Side-chain replacements in a minibinder against a DUF7480 protein

The target was a DUF7480 domain-containing protein from Enterobacteriaceae.

Target sequence: MVSDSICFRITNPQDYQPAIISINLRGTPPKKQGFIDNPSLSIRSEQLCIPPSFYQFADNGKYIVDFVLTSAGNVDEPRKFVVGVGIDHGQVYNFPLTDKEILRPYGSIEVSE

Starting binder sequence: SKLVERILRKIFKEARKKGYKYVLLPYGVDENNEYIKFRALLEEGLRIFLKYYGELFEDLDEESAYKALERLIRTKIFFPRRKRQ

This is the structural model for those sequences.
């Protein structure tokens, strides 16, 4: 289990804050993928951190984390991110996503329950 | 599927009525894991969406299709305002 927050660097954050976050194990069928509106998270010191109280990342897990940041000062300019997050012996690493994964539509038919 | 196309056409039509001119679609990811997006006119964006994503929704029932499209719009697609054009 990961006991520390997992943090993402957000360059030039201005007044952007998370509006949507989706955290799923890699390979989760789109039908089962979840996301949270207006998560109780904030950007501080150019980082968006996900504490264990928000989501528990399992050791040896591979996750796809999607988030959308919005700004009241830049209303038509949401910033969107997708990150492959792996945990190996308690160490967090970024892994590259496939072309399919960065353009993954919800409701995929490639995975059966 | 024809269901998915009908839902999308309705969403894009409502966006046009609200004054949106463009849709931003995912194209790739940069070195900071931020989406590279391209701007397309609403009609062009619908065509591109159906071309690249339409088949992935073909075997869903109606409820699943609505949920999948809602999630897609909230995470991958949005309609920018005209004020900047």
């Amino acid at each position: 289990m990961v006991s520390d927050s997992i943090c993402f660097r957000i360059t030039n954050p201005q007044d952007y804050q998370p509006a949507i976050i989706s955290i799923n194990l890699r390979g989760t069928p789109p039908k089962k993928q979840g996301f949270i509106d207006n998560p109780s998270l904030s950007i501080r010191s150019e980082q968006l951190c996900i504490p264990p109280s928000f989501y528990q990342f399992a050791d040896n897990g591979k996750y796809i984390v999607d988030f959308v940041l919005t700004s009241a000062g830049n209303v038509d300019e949401p910033r969107k991110f997708v990150v492959g997050v792996g945990i190996d012996h308690g160490q967090v690493y970024n892994f590259p996503l496939t072309d399919k994964e960065i353009l993954r539509p919800y409701g995929s038919i490639e995975v059966s329950e | 599927s024809k269901l998915v196309e009908r839902i999308l056409r309705k969403i894009f039509k409502e966006a046009r009525k609200k004054g949106y001119k463009y849709v931003l679609l995912p194209y790739g990811v940069d070195e900071n894991n931020e989406y590279i997006k391209f701007r397309a006119l609403l009609e062009e964006g619908l065509r591109i969406f159906l071309k690249y994503y339409g088949e992935l929704f073909e075997d869903l029932d109606e409820e699943s299709a609505y949920k999948a499209l809602e999630r897609l719009i909230r995470t991958k697609i949005f309609f920018p305002r005209r004020k900047r054009q």

All structures and binding outcomes described here were computed, and none was measured.

1. The first round applied P26I+E34Y+R71W to the starting binder. P26 had grazed target I102 and L103, E34 had lain against target F81 and formed a salt bridge with R79, and R71 had rested on target F35. The variant was judged strongly detrimental to predicted binding. It could not be placed reliably on the target. Loss of the salt bridge was a plausible cause, although the replacements were not separated.

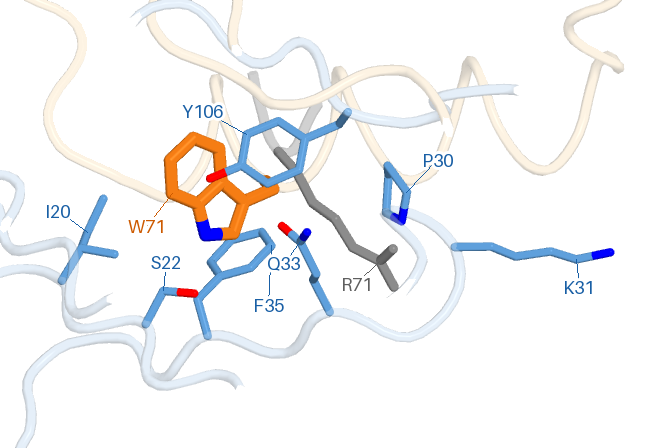
R71W laid onto the parent pose near target I20, S22, P30, K31, Q33, F35 and Y106, with the old side chain gray, the new one orange and target residues blue. The close-ups each come from a single predicted structure, whose polar contacts are dashed; the text goes by what most predictions agree on, which may be fewer bonds.

2. The next round tested N33W+L56M+L72R. N33, in the binder's second strand, had shared a backbone hydrogen bond with target V82 and touched V83, while the helical residues L56 and L72 had no persistent target contacts. Predicted affinity decreased sharply, and no dependable binding mode emerged. A bulky tryptophan may have disturbed the strand pairing, or the helix replacements may have affected the fold.

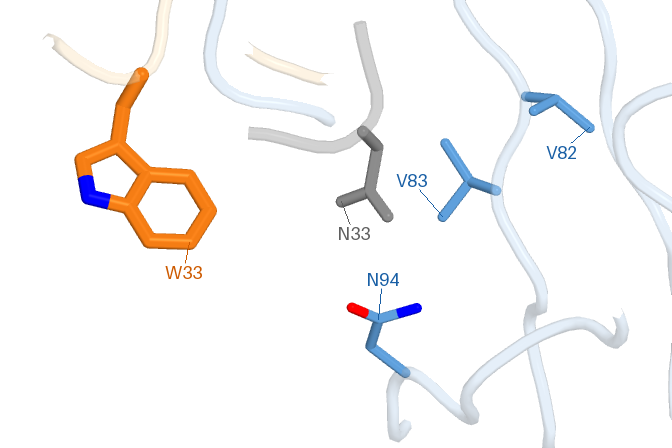
N33W laid onto the parent pose, beside target V82, V83 and N94.

3. E34K+F57Y+F78R replaced the binder's partner for target R79, a second-helix residue without steady contacts, and a third-strand ring that lay on target P78 and K80. The set amounted to a major downgrade in predicted binding. The complex was left unresolved, but both new positive charges would have faced the target's basic R79 and K80, making repulsion a reasonable inference.

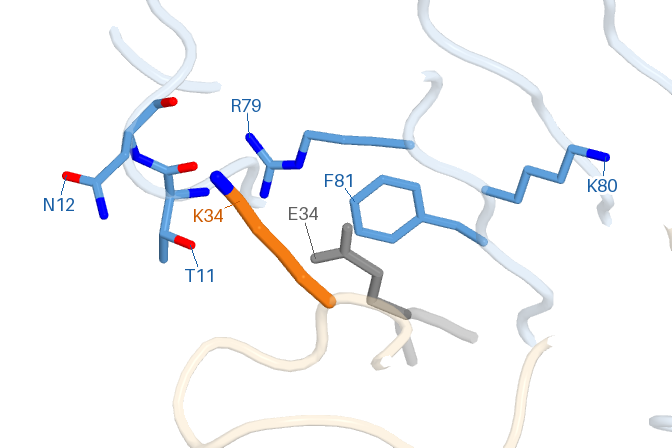
E34K laid onto the parent pose, with target T11, N12, R79, K80 and F81.

4. In N33A+L72Y+I77F, the replaced binder residues were N33, paired with target V82, L72, without a stable partner, and the loop residue I77, which brushed target K80. With these replacements, the binder was predicted to grip the target far worse, and its position became uncertain. Alanine can still make backbone hydrogen bonds, so the earlier contacts did not readily explain the loss.

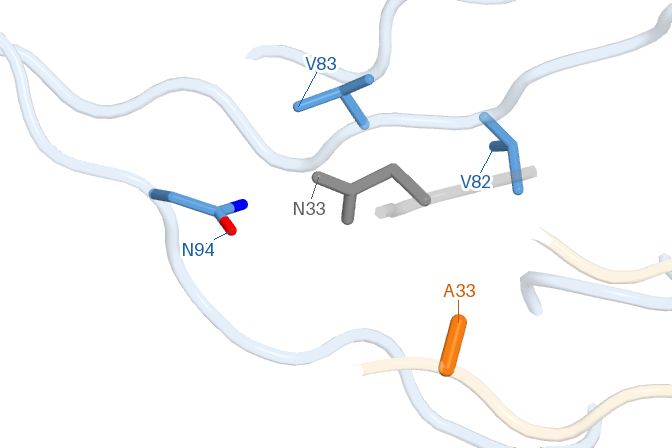
N33A laid onto the parent pose, near target V82, V83 and N94.

5. P26I+E34L+R74H altered the binder's light contact with target I102 and L103, its salt bridge to R79, and its third helix, where R74 had leaned on target F35 and paired with D37. Owing to these replacements, the modelled interaction was severely undermined. No trustworthy arrangement was found. Leucine is uncharged and histidine mostly so, and both salt bridges were probably forfeited.

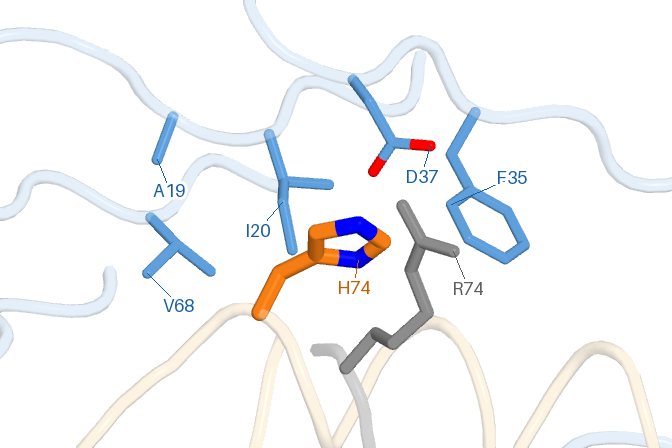
R74H laid onto the parent pose, among target A19, I20, F35, D37 and V68.

6. R74S alone replaced the binder arginine that engaged target F35 and D37. The computed verdict was detrimental. Serine made no lasting contact, and the binder shifted: its L56 met target L103, and its F57 and L60 met target R104. Meanwhile, binder K76 lost its salt bridge to target D66 and its backbone hydrogen bond to K80, and binder F78 left target P78. The long, charged arginine therefore appeared to help hold the third helix in position.

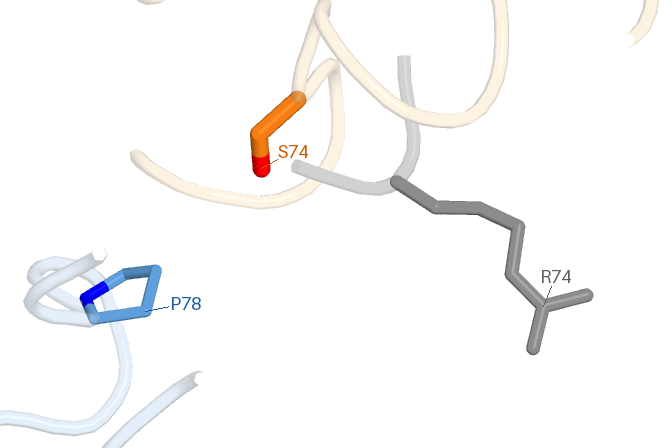
R74S with the parent binder laid onto the new pose, showing target P78.

7. N33R+L60F+R81N changed the binder strand residue paired with target V82 and two loop residues. L60 had no regular partner, whereas R81 had touched target D76 and made a backbone hydrogen bond to it. The variant's predicted affinity fell steeply. With no reliable model of the complex, disturbed strand pairing could not be distinguished from the loss of a positive charge near target D76.

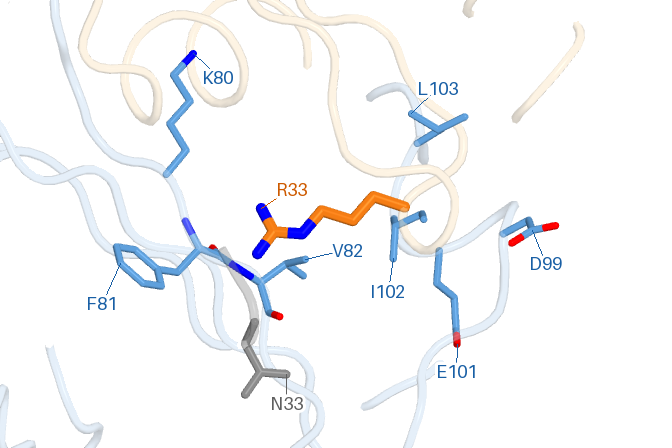
N33R laid onto the parent pose, with target K80, F81, V82, D99, E101, I102 and L103.

8. N32R+Y53G+E55D followed. Binder N32, in a loop, had skimmed target F81; in the second helix, Y53 had rested on target L103 and E55 had no steady contact. The combination was a large downgrade to predicted binding and gave no settled pose. Glycine removes the aromatic surface and tends to destabilize helices, which may have contributed.

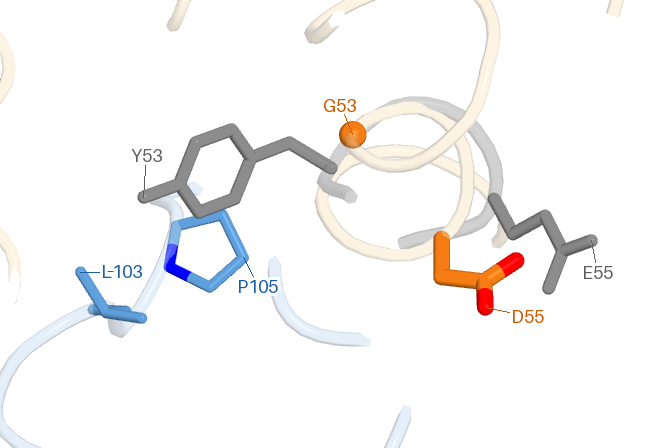
Y53G+E55D laid onto the parent pose, near target L103 and P105.

9. E34M changed only the binder glutamate that lay against target R79 and F81 and paired with the arginine's charge. With methionine there, the binder was expected to hold the target far less well. Its placement was unresolved. Methionine offers similar reach without a charge, so nonpolar packing apparently could not substitute for the salt bridge.

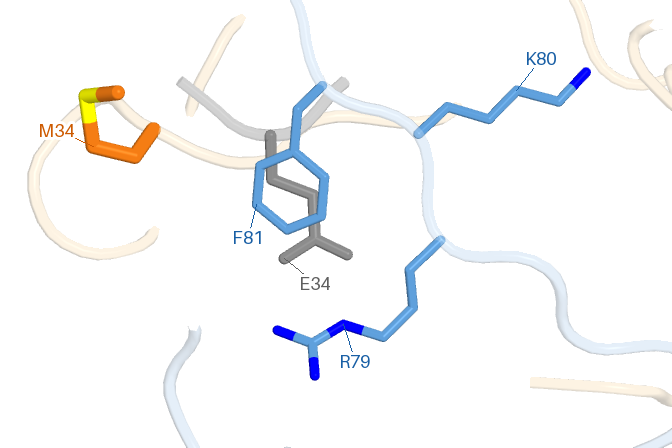
E34M laid onto the parent pose, beside target R79, K80 and F81.

10. E34T replaced the same partner of target R79 and F81 with a short, polar residue. As a result, the predicted interaction was greatly weakened, and no credible docking remained. Threonine generally suits strands, which suggested that the missing charge and reach mattered more than strand preference.

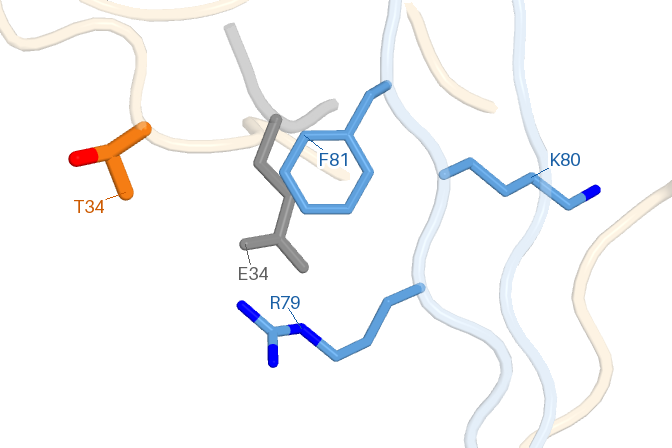
E34T laid onto the parent pose, beside target R79, K80 and F81.

11. N33G+Y35P+K37L fell entirely within the binder's second strand. N33 and Y35 had paired with the backbones of target V82 and K80, and K37 had hydrogen-bonded to that of P78. Y35 had also nestled among target K80, F81, V82 and I102. The variant was rated highly detrimental to predicted binding and could not be positioned with confidence. Proline lacks a backbone amide hydrogen and glycine is very flexible, so the strand pairing probably suffered.

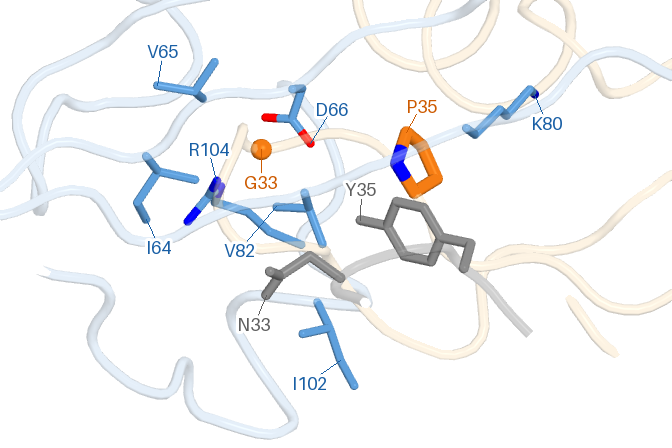
Y35P+N33G laid onto the parent pose, with target I64, V65, D66, K80, V82, I102 and R104.

12. E34D+D59F+R74W replaced the binder's salt-bridge partners for target R79 and D37, along with D59, a loop residue without stable contacts. Computed affinity dropped markedly, leaving no well-defined complex. Aspartate kept the charge at position 34 but may have been too short, although the simultaneous loss of R74 prevented a firm conclusion.

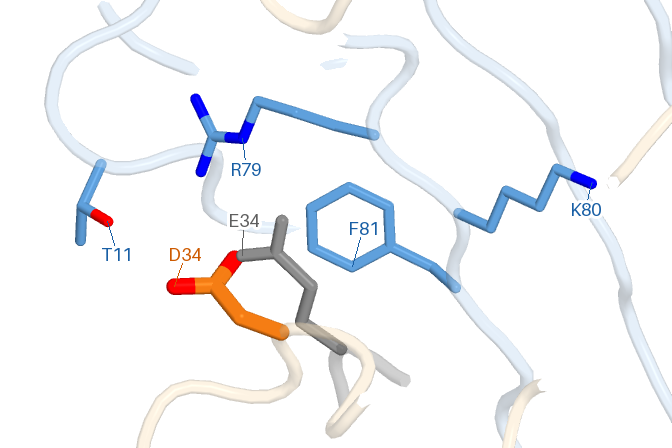
E34D laid onto the parent pose, near target T11, R79, K80 and F81.

13. E55D alone shortened an acidic side chain in the binder's second helix that had no persistent target contact. It proved a neutral replacement for predicted binding and was not retained. Aspartate likewise found no partner, and binder F78 lost its contact with target K80 at no evident cost. The decline in round 8 thus more likely involved N32R, Y53G or both.

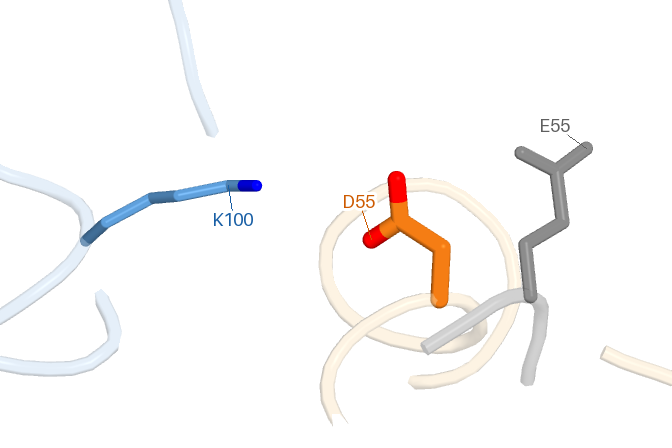
E55D shown with target K100.

14. Y35E replaced the binder tyrosine that paired with target K80, lay among K80, F81, V82 and I102, and hydrogen-bonded to the I102 backbone. With glutamate, the binder was predicted to grip the target worse. No dependable pose was obtained. A charged side chain was presumably a poor substitute for an aromatic ring on this largely nonpolar patch.

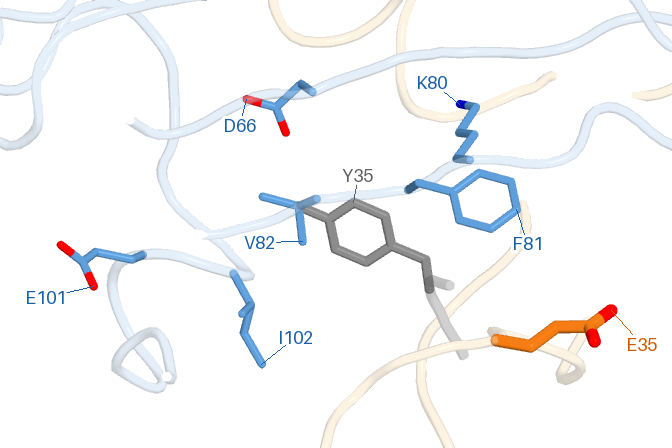
Y35E laid onto the parent pose, among target D66, K80, F81, V82, E101 and I102.

15. N33Y+D59Q+L60N changed the binder residue adjoining target V82 and V83, plus two loop residues lacking regular contacts. These replacements substantially undermined the modelled interaction, and the binding geometry was indeterminate. Every variant that replaced N33 had fared poorly, suggesting a sensitive position, but none had changed it alone. The starting design remained the parent sequence.

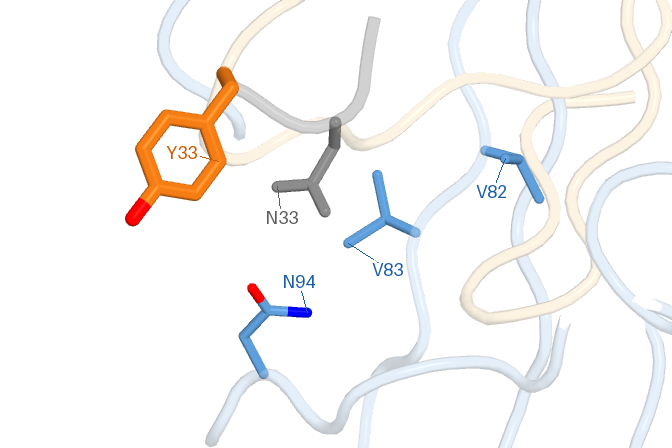
N33Y laid onto the parent pose, near target V82, V83 and N94.

16. P80V replaced a proline in the binder's third strand that had only glancing contact with target D76. The replacement was judged beneficial to predicted binding, and the variant became the parent sequence. Valine settled against target D76, and binder Y52 gained contact with target I109. Binder K76 lost its backbone hydrogen bond to target K80, and binder R81 no longer leaned on D76. Valine's preference for extended backbones may have let the strand sit more comfortably against the target loop.

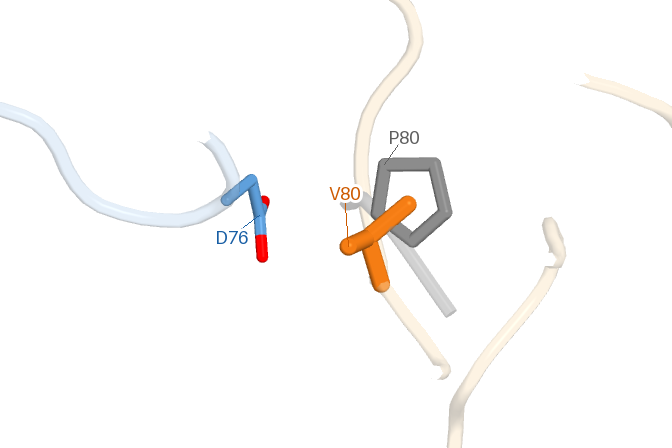
P80V shown with target D76.

17. K37F+A65D+L72Y was added to the parent sequence carrying P80V. Binder K37 had hydrogen-bonded to the backbone of target P78; in the third helix, A65 had no steady contact and L72 just reached target L103. Predicted affinity increased greatly, and all three replacements were carried forward. F37 lay against target K80, D65 formed a salt bridge with target K31, and Y72 rested on target P30 and Q33. Binder L60 gained contact with target P30, binder A68 moved from P30 to K31, and binder Y52 hydrogen-bonded to the backbone of target E110. Binder Y53 left target L103, and binder R71 lost a hydrogen bond to target S22. The gain plausibly came from complementing the charge and shape of the target's P30–Q33 segment and from exchanging a positive charge near K80 for a nonpolar ring, but no single replacement could be credited.

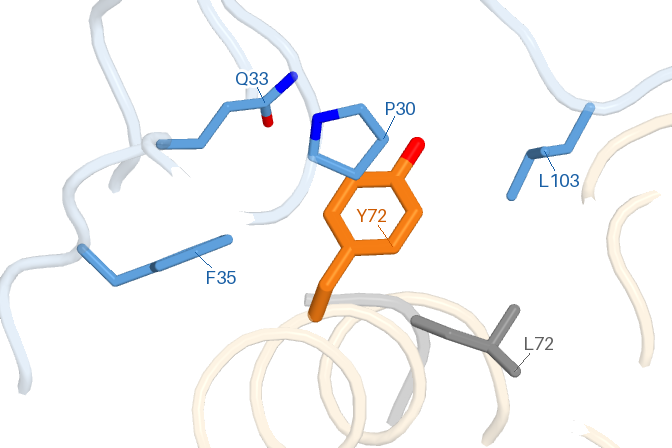
L72Y with the parent binder laid onto the new pose, showing target P30, Q33, F35 and L103.

18. R82K was made in the new parent sequence, whose loop residue R82 touched target D76 and made a backbone hydrogen bond to it. The change was neutral for predicted binding and was not kept. Lysine preserved the contact but not the hydrogen bond, suggesting that a long, positive side chain was sufficient there.

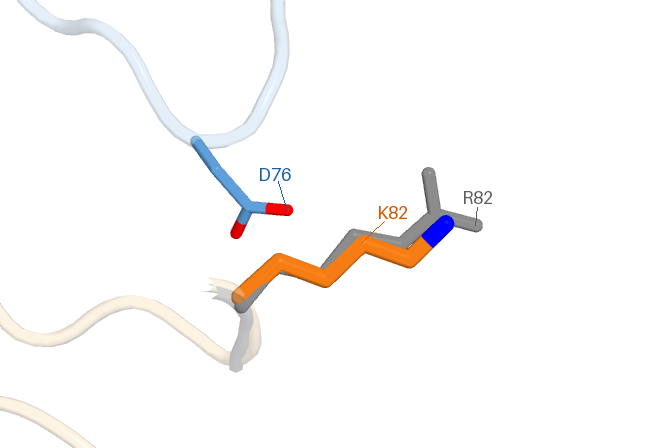
R82K shown with target D76.

The best design was that of round 17, which carried K37F+A65D+L72Y+P80V. It was predicted to bind far better than the starting design, with a confidently modelled interface.

Final binder sequence: SKLVERILRKIFKEARKKGYKYVLLPYGVDENNEYIFFRALLEEGLRIFLKYYGELFEDLDEESDYKALERYIRTKIFFVRRKRQ

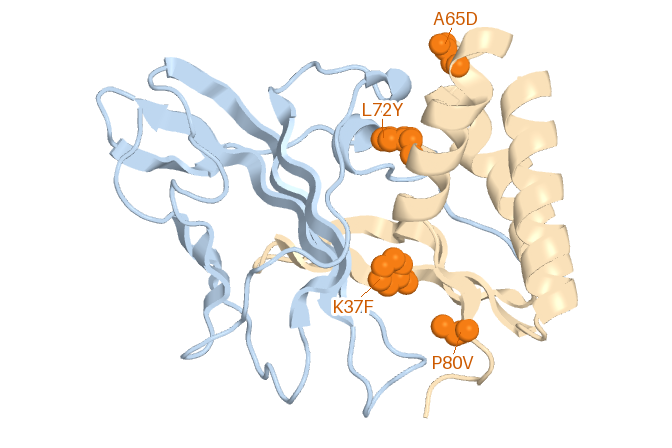
The whole final complex, with the target pale blue, the binder pale orange and the side chains that differ from the start as orange spheres.

Overall, the predictions favored a binder whose second strand paired with target K80–V82 through the backbones of positions 33 and 35. The clearest side-chain preferences, each tested alone, were glutamate at 34 for target R79, tyrosine at 35 for the patch around target F81, V82 and I102, arginine at 74 in the starting pose, and valine over proline at 80 beside target D76. R74 was not among the final design's steady contacts, so its role may depend on the pose.

As a group, the predictions also favored an aromatic residue at 37 against target K80, an acid at 65 opposite target K31, and an aromatic residue at 72 on target P30 and Q33. In the final model, binder F78 covered target V68, P78 and K80, binder R39 and K76 paired with target E77 and D66, and binder Y52, Y53, L56 and F57 lined the target loop around L103–I109. Positions 55 and 82 tolerated conservative replacements. The predictions disfavored an uncharged residue at 34, an acid at 35 and a short side chain at 74. On weaker evidence from combined replacements, they also argued against replacing N33, placing proline in the pairing strand or glycine in the second helix, and adding positive charge opposite target R79 and K80.